Engineer: The target is chorismate mutase from the Terrabacteria group: MPVRGIRGATTATENTEEAITEATEDLLRELTQLNDLDVPEICFAYFTTTHDLTAEYPAYAARRLGWLEVPLLCGHDMDVTLPNPRGVRMCIRVLLLYNTPRPQSAMRFAYMRGAAAIKSDLESLRATLLP

The starting minibinder is: GYYVSFELFFENDTAEEVLAEKADFLDKYADRLTDKQRRDVEAKFDAMADAVAAGATYLYLSLDLYFDN

Structure prediction before any mutation:
């Protein structure tokens, strides 16, 4: 069974355990529904946060959803130090590796809350790169 | 409520397969959409199916929605 990649992102309203966990749970529920995920087939989940989120591991949300045997890892995003007043703050990203007979092109991604703004730029970039 | 952007790819799909994806999406999400949003989603999927029928082999669709909760 091939392994496919699935991306998602969201933002937390504040740097607290509760806000980080809630935002991450909602993102994981959305990706699960969107892709019909079967938790035993999730090989790996990698989470990153921007440096303004330090109060909790996003991976804890996956454990709360019953992803008890899924390997999980958390990190921070690469630090982009140049000022950008339009940058996405308080951002939680996830990369899932998932066992499925479906092709990579059948995987569906979700960008929620403040992270939906990142998605709007991606559509424009893909239009210039793909026919 | 909150904004969500769904990112969908189609590679070597048939028009029938695109329309099946439309049906699956609406089965999952129609109750969270306004009538206007539902029509917009339907039109976007229909445009993808038309492009495939005209010979497109690789397509990208972004569905940008607002959910009231």
């Amino acid at each position: 069974m091939p392994v496919r990649g699935i991306r998602g992102a969201t933002t937390a309203t504040e740097n607290t355990e509760e806000a980080i966990t809630e935002a991450t749970e909602d993102l994981l529920r959305e990706l699960t529904q969107l892709n019909d995920l079967d938790v035993p087939e999730i090989c790996f989940a990698y989470f990153t946060t921007t440096h303004d989120l330090t109060a909790e591991y996003p991976a804890y949300a996956a454990r709360r959803l019953g992803w008890l045997e899924v390997p999980l890892l958390c990190g921070h995003d690469m630090d982009v130090t140049l000022p950008n007043p339009r940058g996405v703050r308080m951002c939680i990203r996830v990369l899932l590796l998932y066992n499925t007979p479906r092709p990579q092109s059948a995987m569906r991604f979700a960008y929620m809350r403040g992270a939906a703004a990142i998605k709007s730029d991606l559509e424009s970039l893909r239009a210039t790169l793909l026919p | 409520g909150y904004y969500v952007s769904f990112e969908l790819f189609f590679e070597n799909d048939t028009a029938e397969e695109v329309l099946a994806e439309k049906a699956d999406f609406l089965d999952k999400y129609a109750d969270r959409l306004t009538d206007k949003q539902r029509r917009d989603v339907e039109a976007k999927f229909d445009a993808m199916a038309d492009a495939v029928a005209a010979g497109a082999t690789y397509l990208y669709l972004s569905l940008d929605l607002y959910f009231d909760n």

Analyst: The structures here are computed models, so every effect on binding is a prediction, not a measurement.

Engineer: What does E7R do in the binder's first strand?

Analyst: Predicted affinity falls sharply. The glutamate pairs its backbone with target F109, hydrogen-bonds to target Y111 and lies against target K119. With arginine, no reliable binding arrangement emerges, perhaps because a positive charge sits badly beside that lysine. The starting design remains our reference.

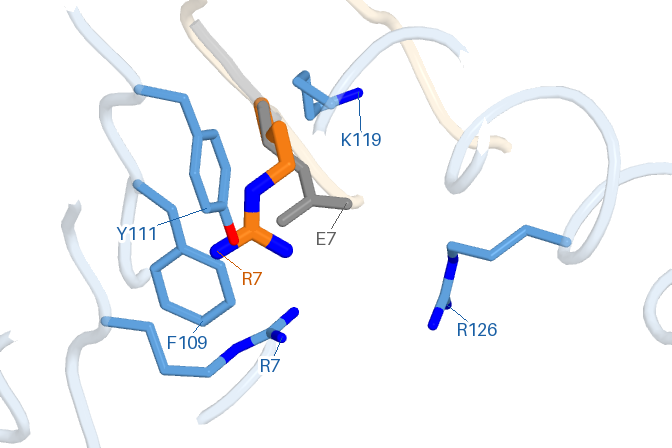
E7R is overlaid on the reference pose, with the old side chain gray, the new one orange and target residues including F109, Y111 and K119 blue. These views use one predicted model apiece and draw its polar contacts as dashes; some don't hold up in repeat predictions, and the text doesn't count them.

Engineer: How about K28N, in the binder's first helix?

Analyst: This candidate is a much poorer predicted binder. The lysine hydrogen-bonds to the backbone of target Q33 and L34 and forms a salt bridge with target D36. Short, neutral asparagine probably cannot do both jobs, and the binder's placement becomes uncertain.

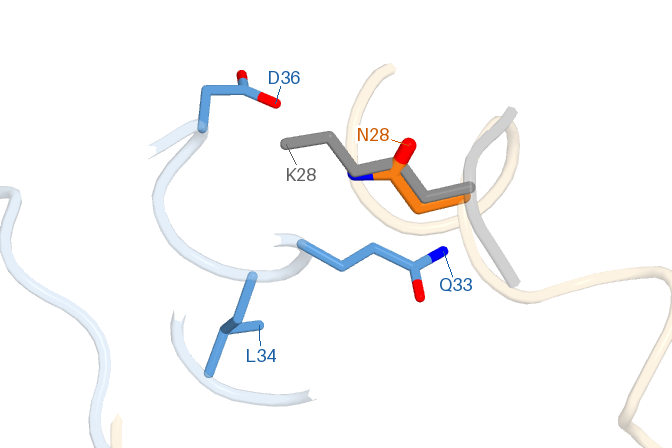
K28N is shown with target Q33, L34 and D36.

Engineer: And S5P in the first strand, with D64S in the second?

Analyst: Together they are expected to reduce affinity greatly. Binder S5 makes a backbone hydrogen bond with target Y111, while binder D64 has no consistent partner. Proline lacks the amide hydrogen used in strand pairing, which could explain why no dependable complex emerges, but the two effects are not separated.

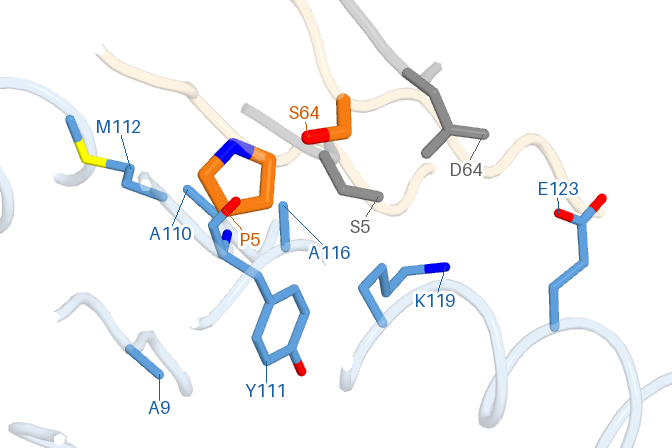
S5P and D64S are overlaid on the reference pose near target Y111, A116, K119 and E123.

Engineer: What happens with L8S, in the first strand?

Analyst: The modelled interaction gets weaker. Leucine rests against target R108, whereas serine only grazes it and target S105. Next door, binder F9 loses its backbone hydrogen bond to target R108 and its packing with target F109. A new salt bridge from binder E7 to target R126 apparently does not compensate.

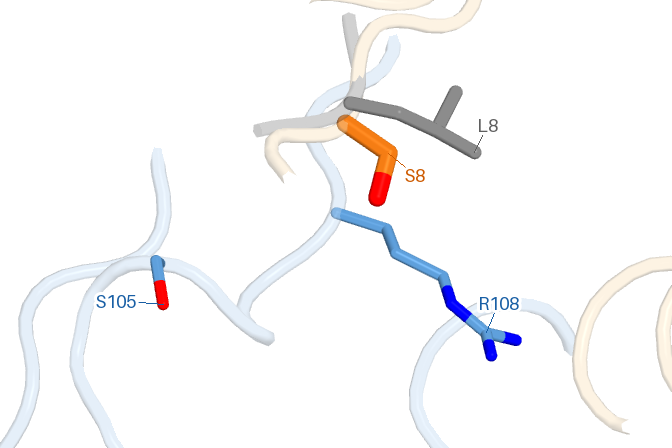
L8S appears beside target S105 and R108.

Engineer: Further along that strand, what about E11S?

Analyst: Predicted affinity is about unchanged. Either side chain only brushes target S105, so this position seems to contribute little. The reference keeps its glutamate.

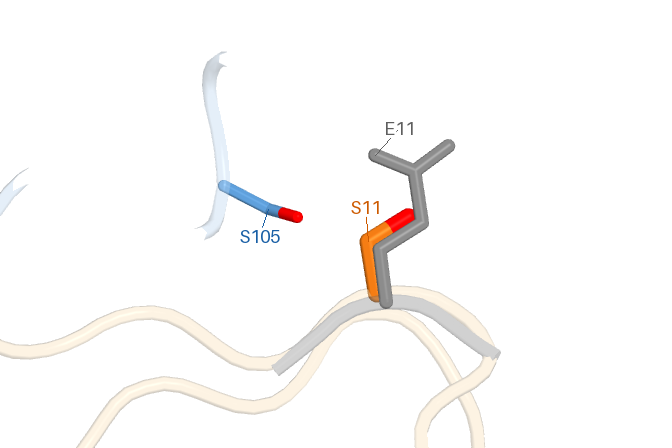
E11S is drawn with target S105.

Engineer: How does the candidate with D24P and D64E fare?

Analyst: Its predicted affinity drops steeply. Binder D24 sits near the like charge of target D36, and binder D64 has no lasting contact. The candidate has no trustworthy pose to inspect. Proline may distort the first helix, outweighing any relief from repulsion, though D64E could also contribute.

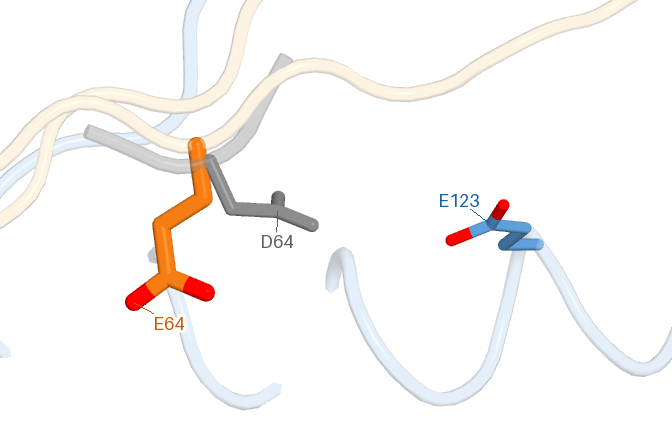
D64E is overlaid on the reference pose beside target E123.

Engineer: What about E7D together with R32Y?

Analyst: The modelled interaction becomes far weaker, with no settled placement. Aspartate keeps the charge of binder E7 but may be too short to reach target Y111. In the helix, tyrosine cannot reproduce the salt bridge from binder R32 to target E30. Either mutation, or both, could be responsible.

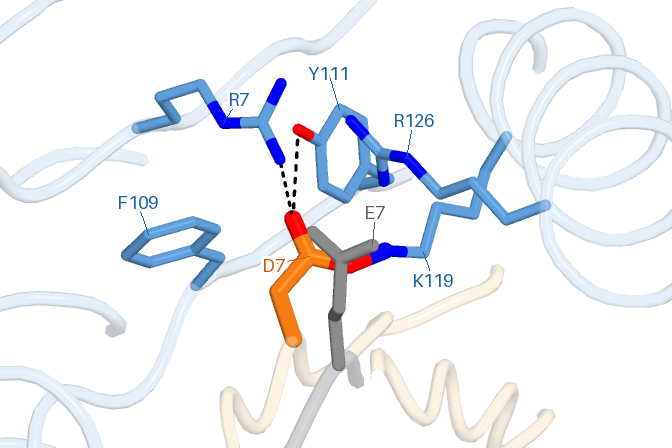
E7D is shown among target R7, F109, Y111, K119 and R126.

Engineer: What does S5E do by itself?

Analyst: It makes a much poorer predicted binder. The small serine fits against target A116 and K119. Glutamate might seem a good partner for the lysine, but its length and charge may not suit that space. The new pose is too uncertain to confirm this.

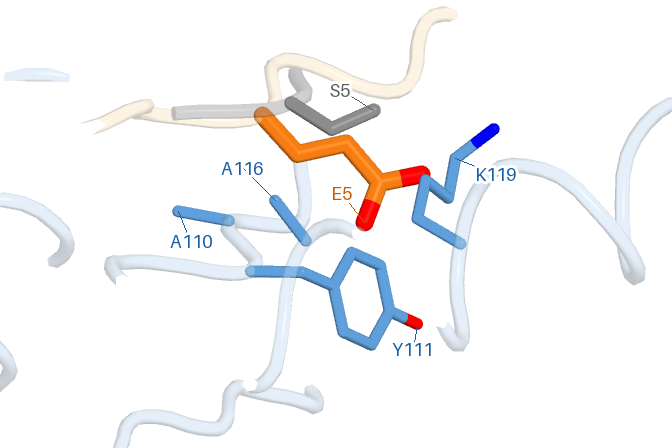
S5E is overlaid on the reference pose with target A110, Y111, A116 and K119.

Engineer: And F6M, at the next strand position?

Analyst: Predicted affinity holds roughly level. Phenylalanine touches target L34 and A110, while methionine keeps only L34. Binder K28 also loses its hydrogen bond to the backbone of that leucine. A flexible hydrophobic side chain seems adequate here, but it is not adopted.

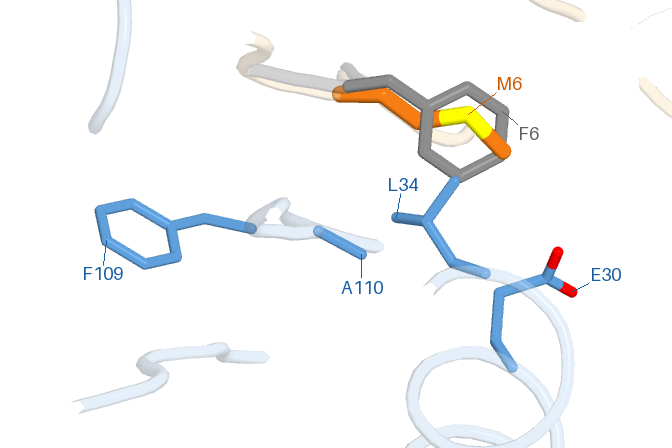
F6M appears with target E30, L34, F109 and A110.

Engineer: What comes of R32N, in the first helix?

Analyst: It is expected to reduce affinity severely. Neutral asparagine cannot replace the arginine's salt bridge with target E30, and the binder no longer has a well-defined position. As a single mutation, it suggests that this charge pair matters.

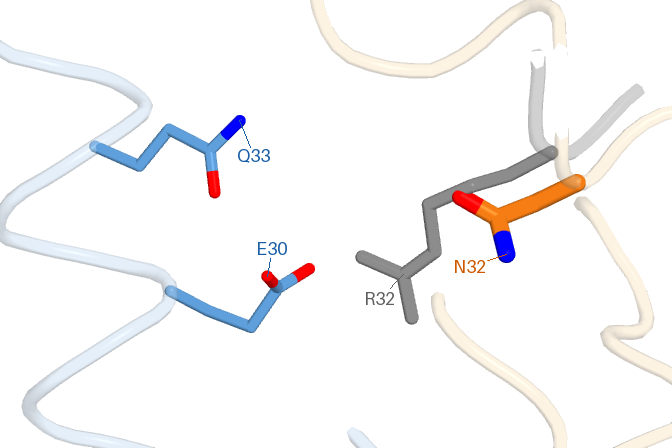
R32N is drawn beside target E30 and Q33.

Engineer: How do F6W and D24Q work together?

Analyst: The modelled interaction is about as strong as before. Tryptophan keeps the contact with target L34 and adds packing and a hydrogen bond with target E30. Glutamine removes the like charge near target D36. Binder S5 and S62 also gain hydrogen bonds to target K119 and E123, respectively. These contacts don't explain the lack of benefit, and the reference stays.

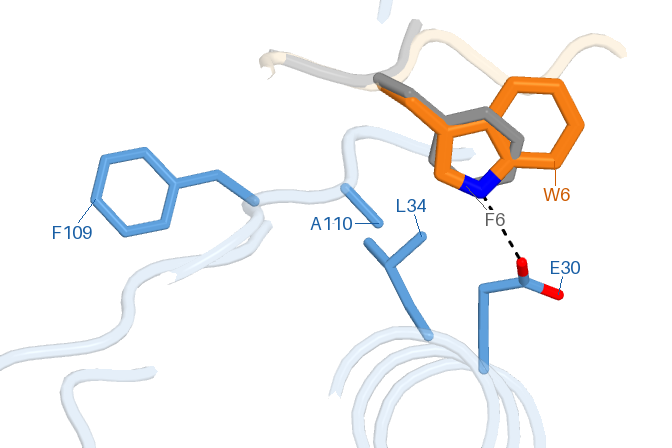
F6W is shown with target E30, L34, F109 and A110.

Engineer: What about reversing a charge with K28E?

Analyst: Predicted affinity falls a long way, and no credible pose remains. Glutamate cannot donate the lysine's hydrogen bonds to the backbone of target Q33 and L34, and it would probably repel target D36. Along with K28N, this points to a need for a long, positive donor.

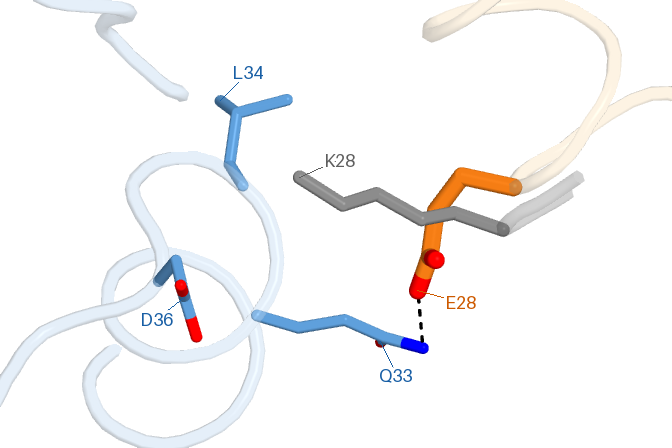
K28E appears near target Q33, L34 and D36.

Engineer: And Y29N, at the neighboring helix position?

Analyst: Predicted affinity rises. Tyrosine hydrogen-bonds to target E30 and leans on target Q33, while asparagine scarcely reaches Q33. Elsewhere, binder S62 gains a hydrogen bond to target E123, and binder F6 loses contact with target A110. The contacts don't clearly account for the gain. This candidate becomes the reference.

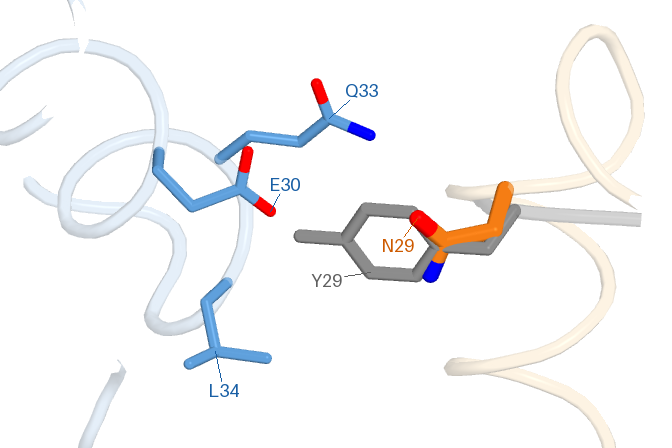
Y29N is drawn with target E30, Q33 and L34.

Engineer: What does Y60D do in the second strand?

Analyst: It gives a poorer predicted binder. Tyrosine lies against target E123 and R126 and hydrogen-bonds to the latter. Aspartate forms a salt bridge with R126 but gives up E123. Binder E7 also loses its side-chain contacts with target Y111, and binder F9 loses R126. The new charge pair seems not to replace the ring's broad surface.

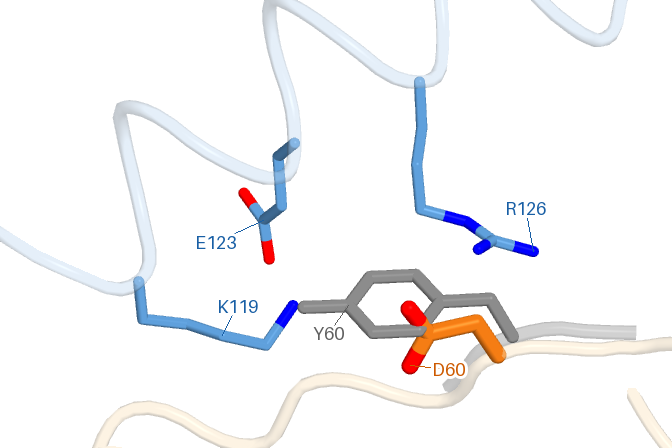
Y60D is shown beside target K119, E123 and R126.

Engineer: How does S5V turn out?

Analyst: The modelled interaction gets stronger. Valine preserves the backbone bond to target Y111 and the contacts with target A116 and K119, and adds packing against Y111, although binder S62 loses its hydrogen bond to target E123. Compact, nonpolar and comfortable in a strand, valine plausibly fits where proline and glutamate do not. S5V joins Y29N in the reference.

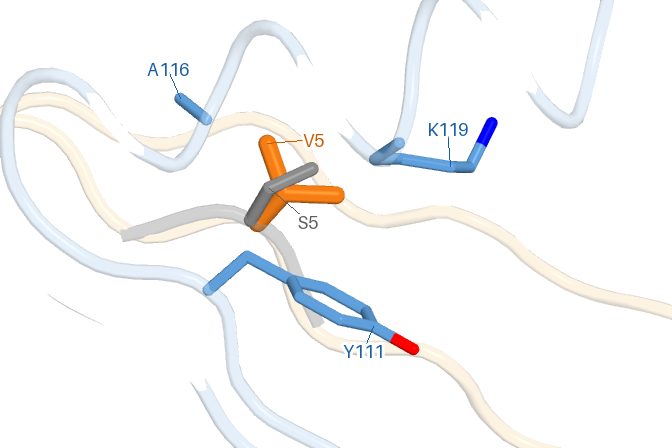
S5V appears among target Y111, A116 and K119.

Engineer: What about Y3N in the first strand, combined with the reversal N29Y?

Analyst: The pair is expected to enhance affinity. Binder N3 keeps the backbone bond to target R113 but loses the tyrosine's contact with target A116. Restored binder Y29 hydrogen-bonds to target E30 and nestles against E30, Q33 and L34, where asparagine has no stable contact. Binder F6 regains target A110, and binder K28 regains its bond to target L34.

Both mutations are carried forward, but neither can be credited alone, especially since removing Y29 is favorable in the starting design.

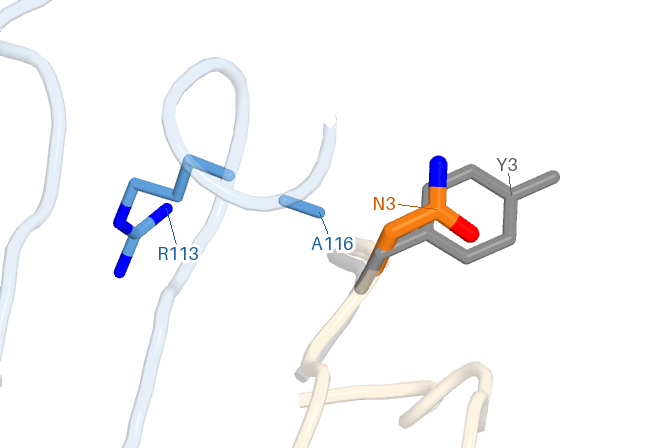
Y3N is drawn with target R113 and A116.

Engineer: What happens with Y2D and F9Y, both in the first strand?

Analyst: Predicted affinity falls sharply. Binder Y2 covers target M112 and R113, whereas aspartate only skims R113. Binder Y9 keeps the phenylalanine's contacts with target S105, F109 and R126. The reference's salt bridge between binder D64 and target K119 also disappears. Lost packing at position 2 is a plausible cause, but the added hydroxyl at 9 cannot be excluded. Neither is kept.

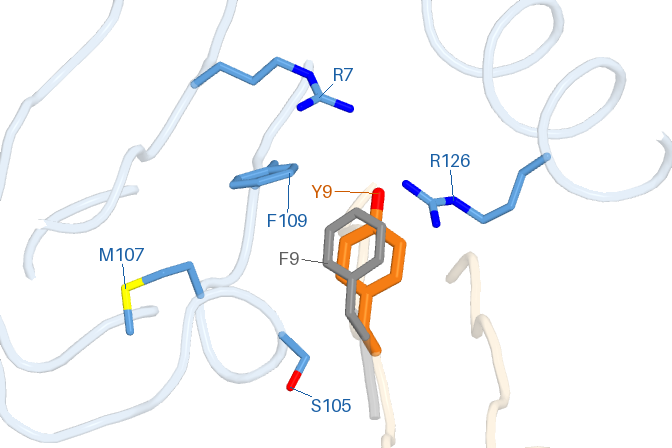
F9Y is shown with target R7, S105, M107, F109 and R126.

Engineer: And N3Q?

Analyst: It is a comparable predicted binder, so the reference keeps N3. Glutamine retains the backbone bond to target R113 and reaches target A116 as well. That extra contact seems to count for little.

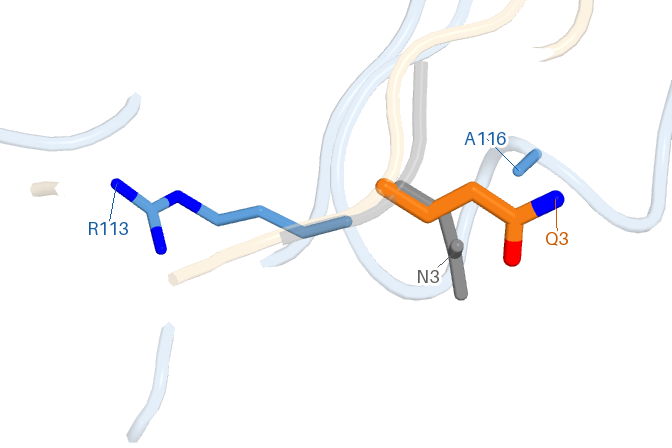
N3Q appears beside target R113 and A116.

Engineer: What is the effect of Y60M?

Analyst: The modelled interaction weakens, and tyrosine stays. Both side chains lie against target E123 and R126, so the contacts alone don't explain it. Taken with Y60D, the result suggests that a rigid aromatic ring suits this surface.

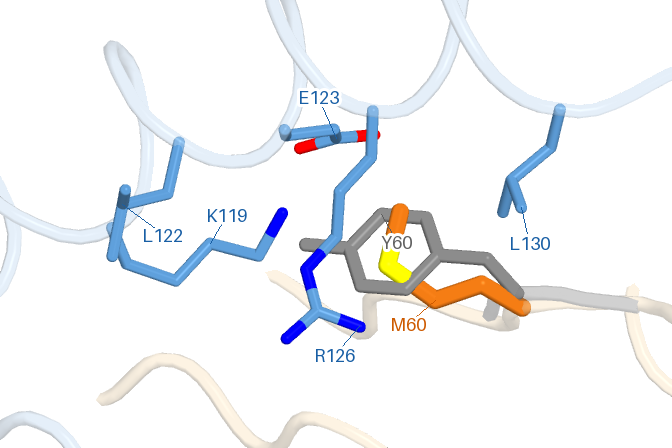
Y60M is drawn with target K119, L122, E123, R126 and L130.

Engineer: Which design is best overall?

Analyst: The one carrying Y3N and S5V, with position 29 back at tyrosine. It is a far better predicted binder than the start, and its interface is modelled with confidence.

Its sequence is: GYNVVFELFFENDTAEEVLAEKADFLDKYADRLTDKQRRDVEAKFDAMADAVAAGATYLYLSLDLYFDN

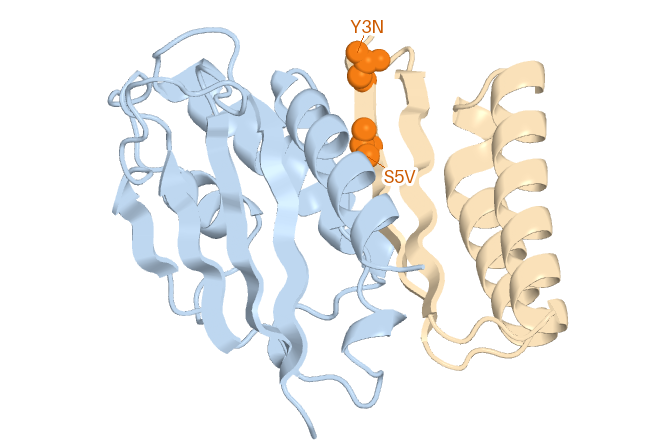
The final complex shows the target in pale blue and the binder in pale orange, with the Y3N and S5V side chains as orange spheres.

Engineer: What does this target want from a binder?

Analyst: The predictions favor a strand whose positions 3, 5 and 7 pair through the backbone with target R113, Y111 and F109. Position 3 accepts asparagine or glutamine, 5 prefers compact, nonpolar valine, and 7 favors glutamate, which ends up bonding to target Y111 and R7. Hydrophobic side chains flank these: binder Y2 and V4 against target M112, binder L8 against target R108, and binder F9 against target F109. Position 6 tolerates several large hydrophobic residues against target L34.

From the helix, the predictions favor long, positive K28 and R32, facing target D36 and E30. From the second strand, they favor aromatic Y60 against target E123 and R126.

They argue against neutralizing those helix charges, reversing the charge at 7 or 28, putting glutamate at 5 or shrinking L8 to serine. Proline at 5 or 24 and aspartate at 2 or 7 also look risky, though each appears only alongside another mutation.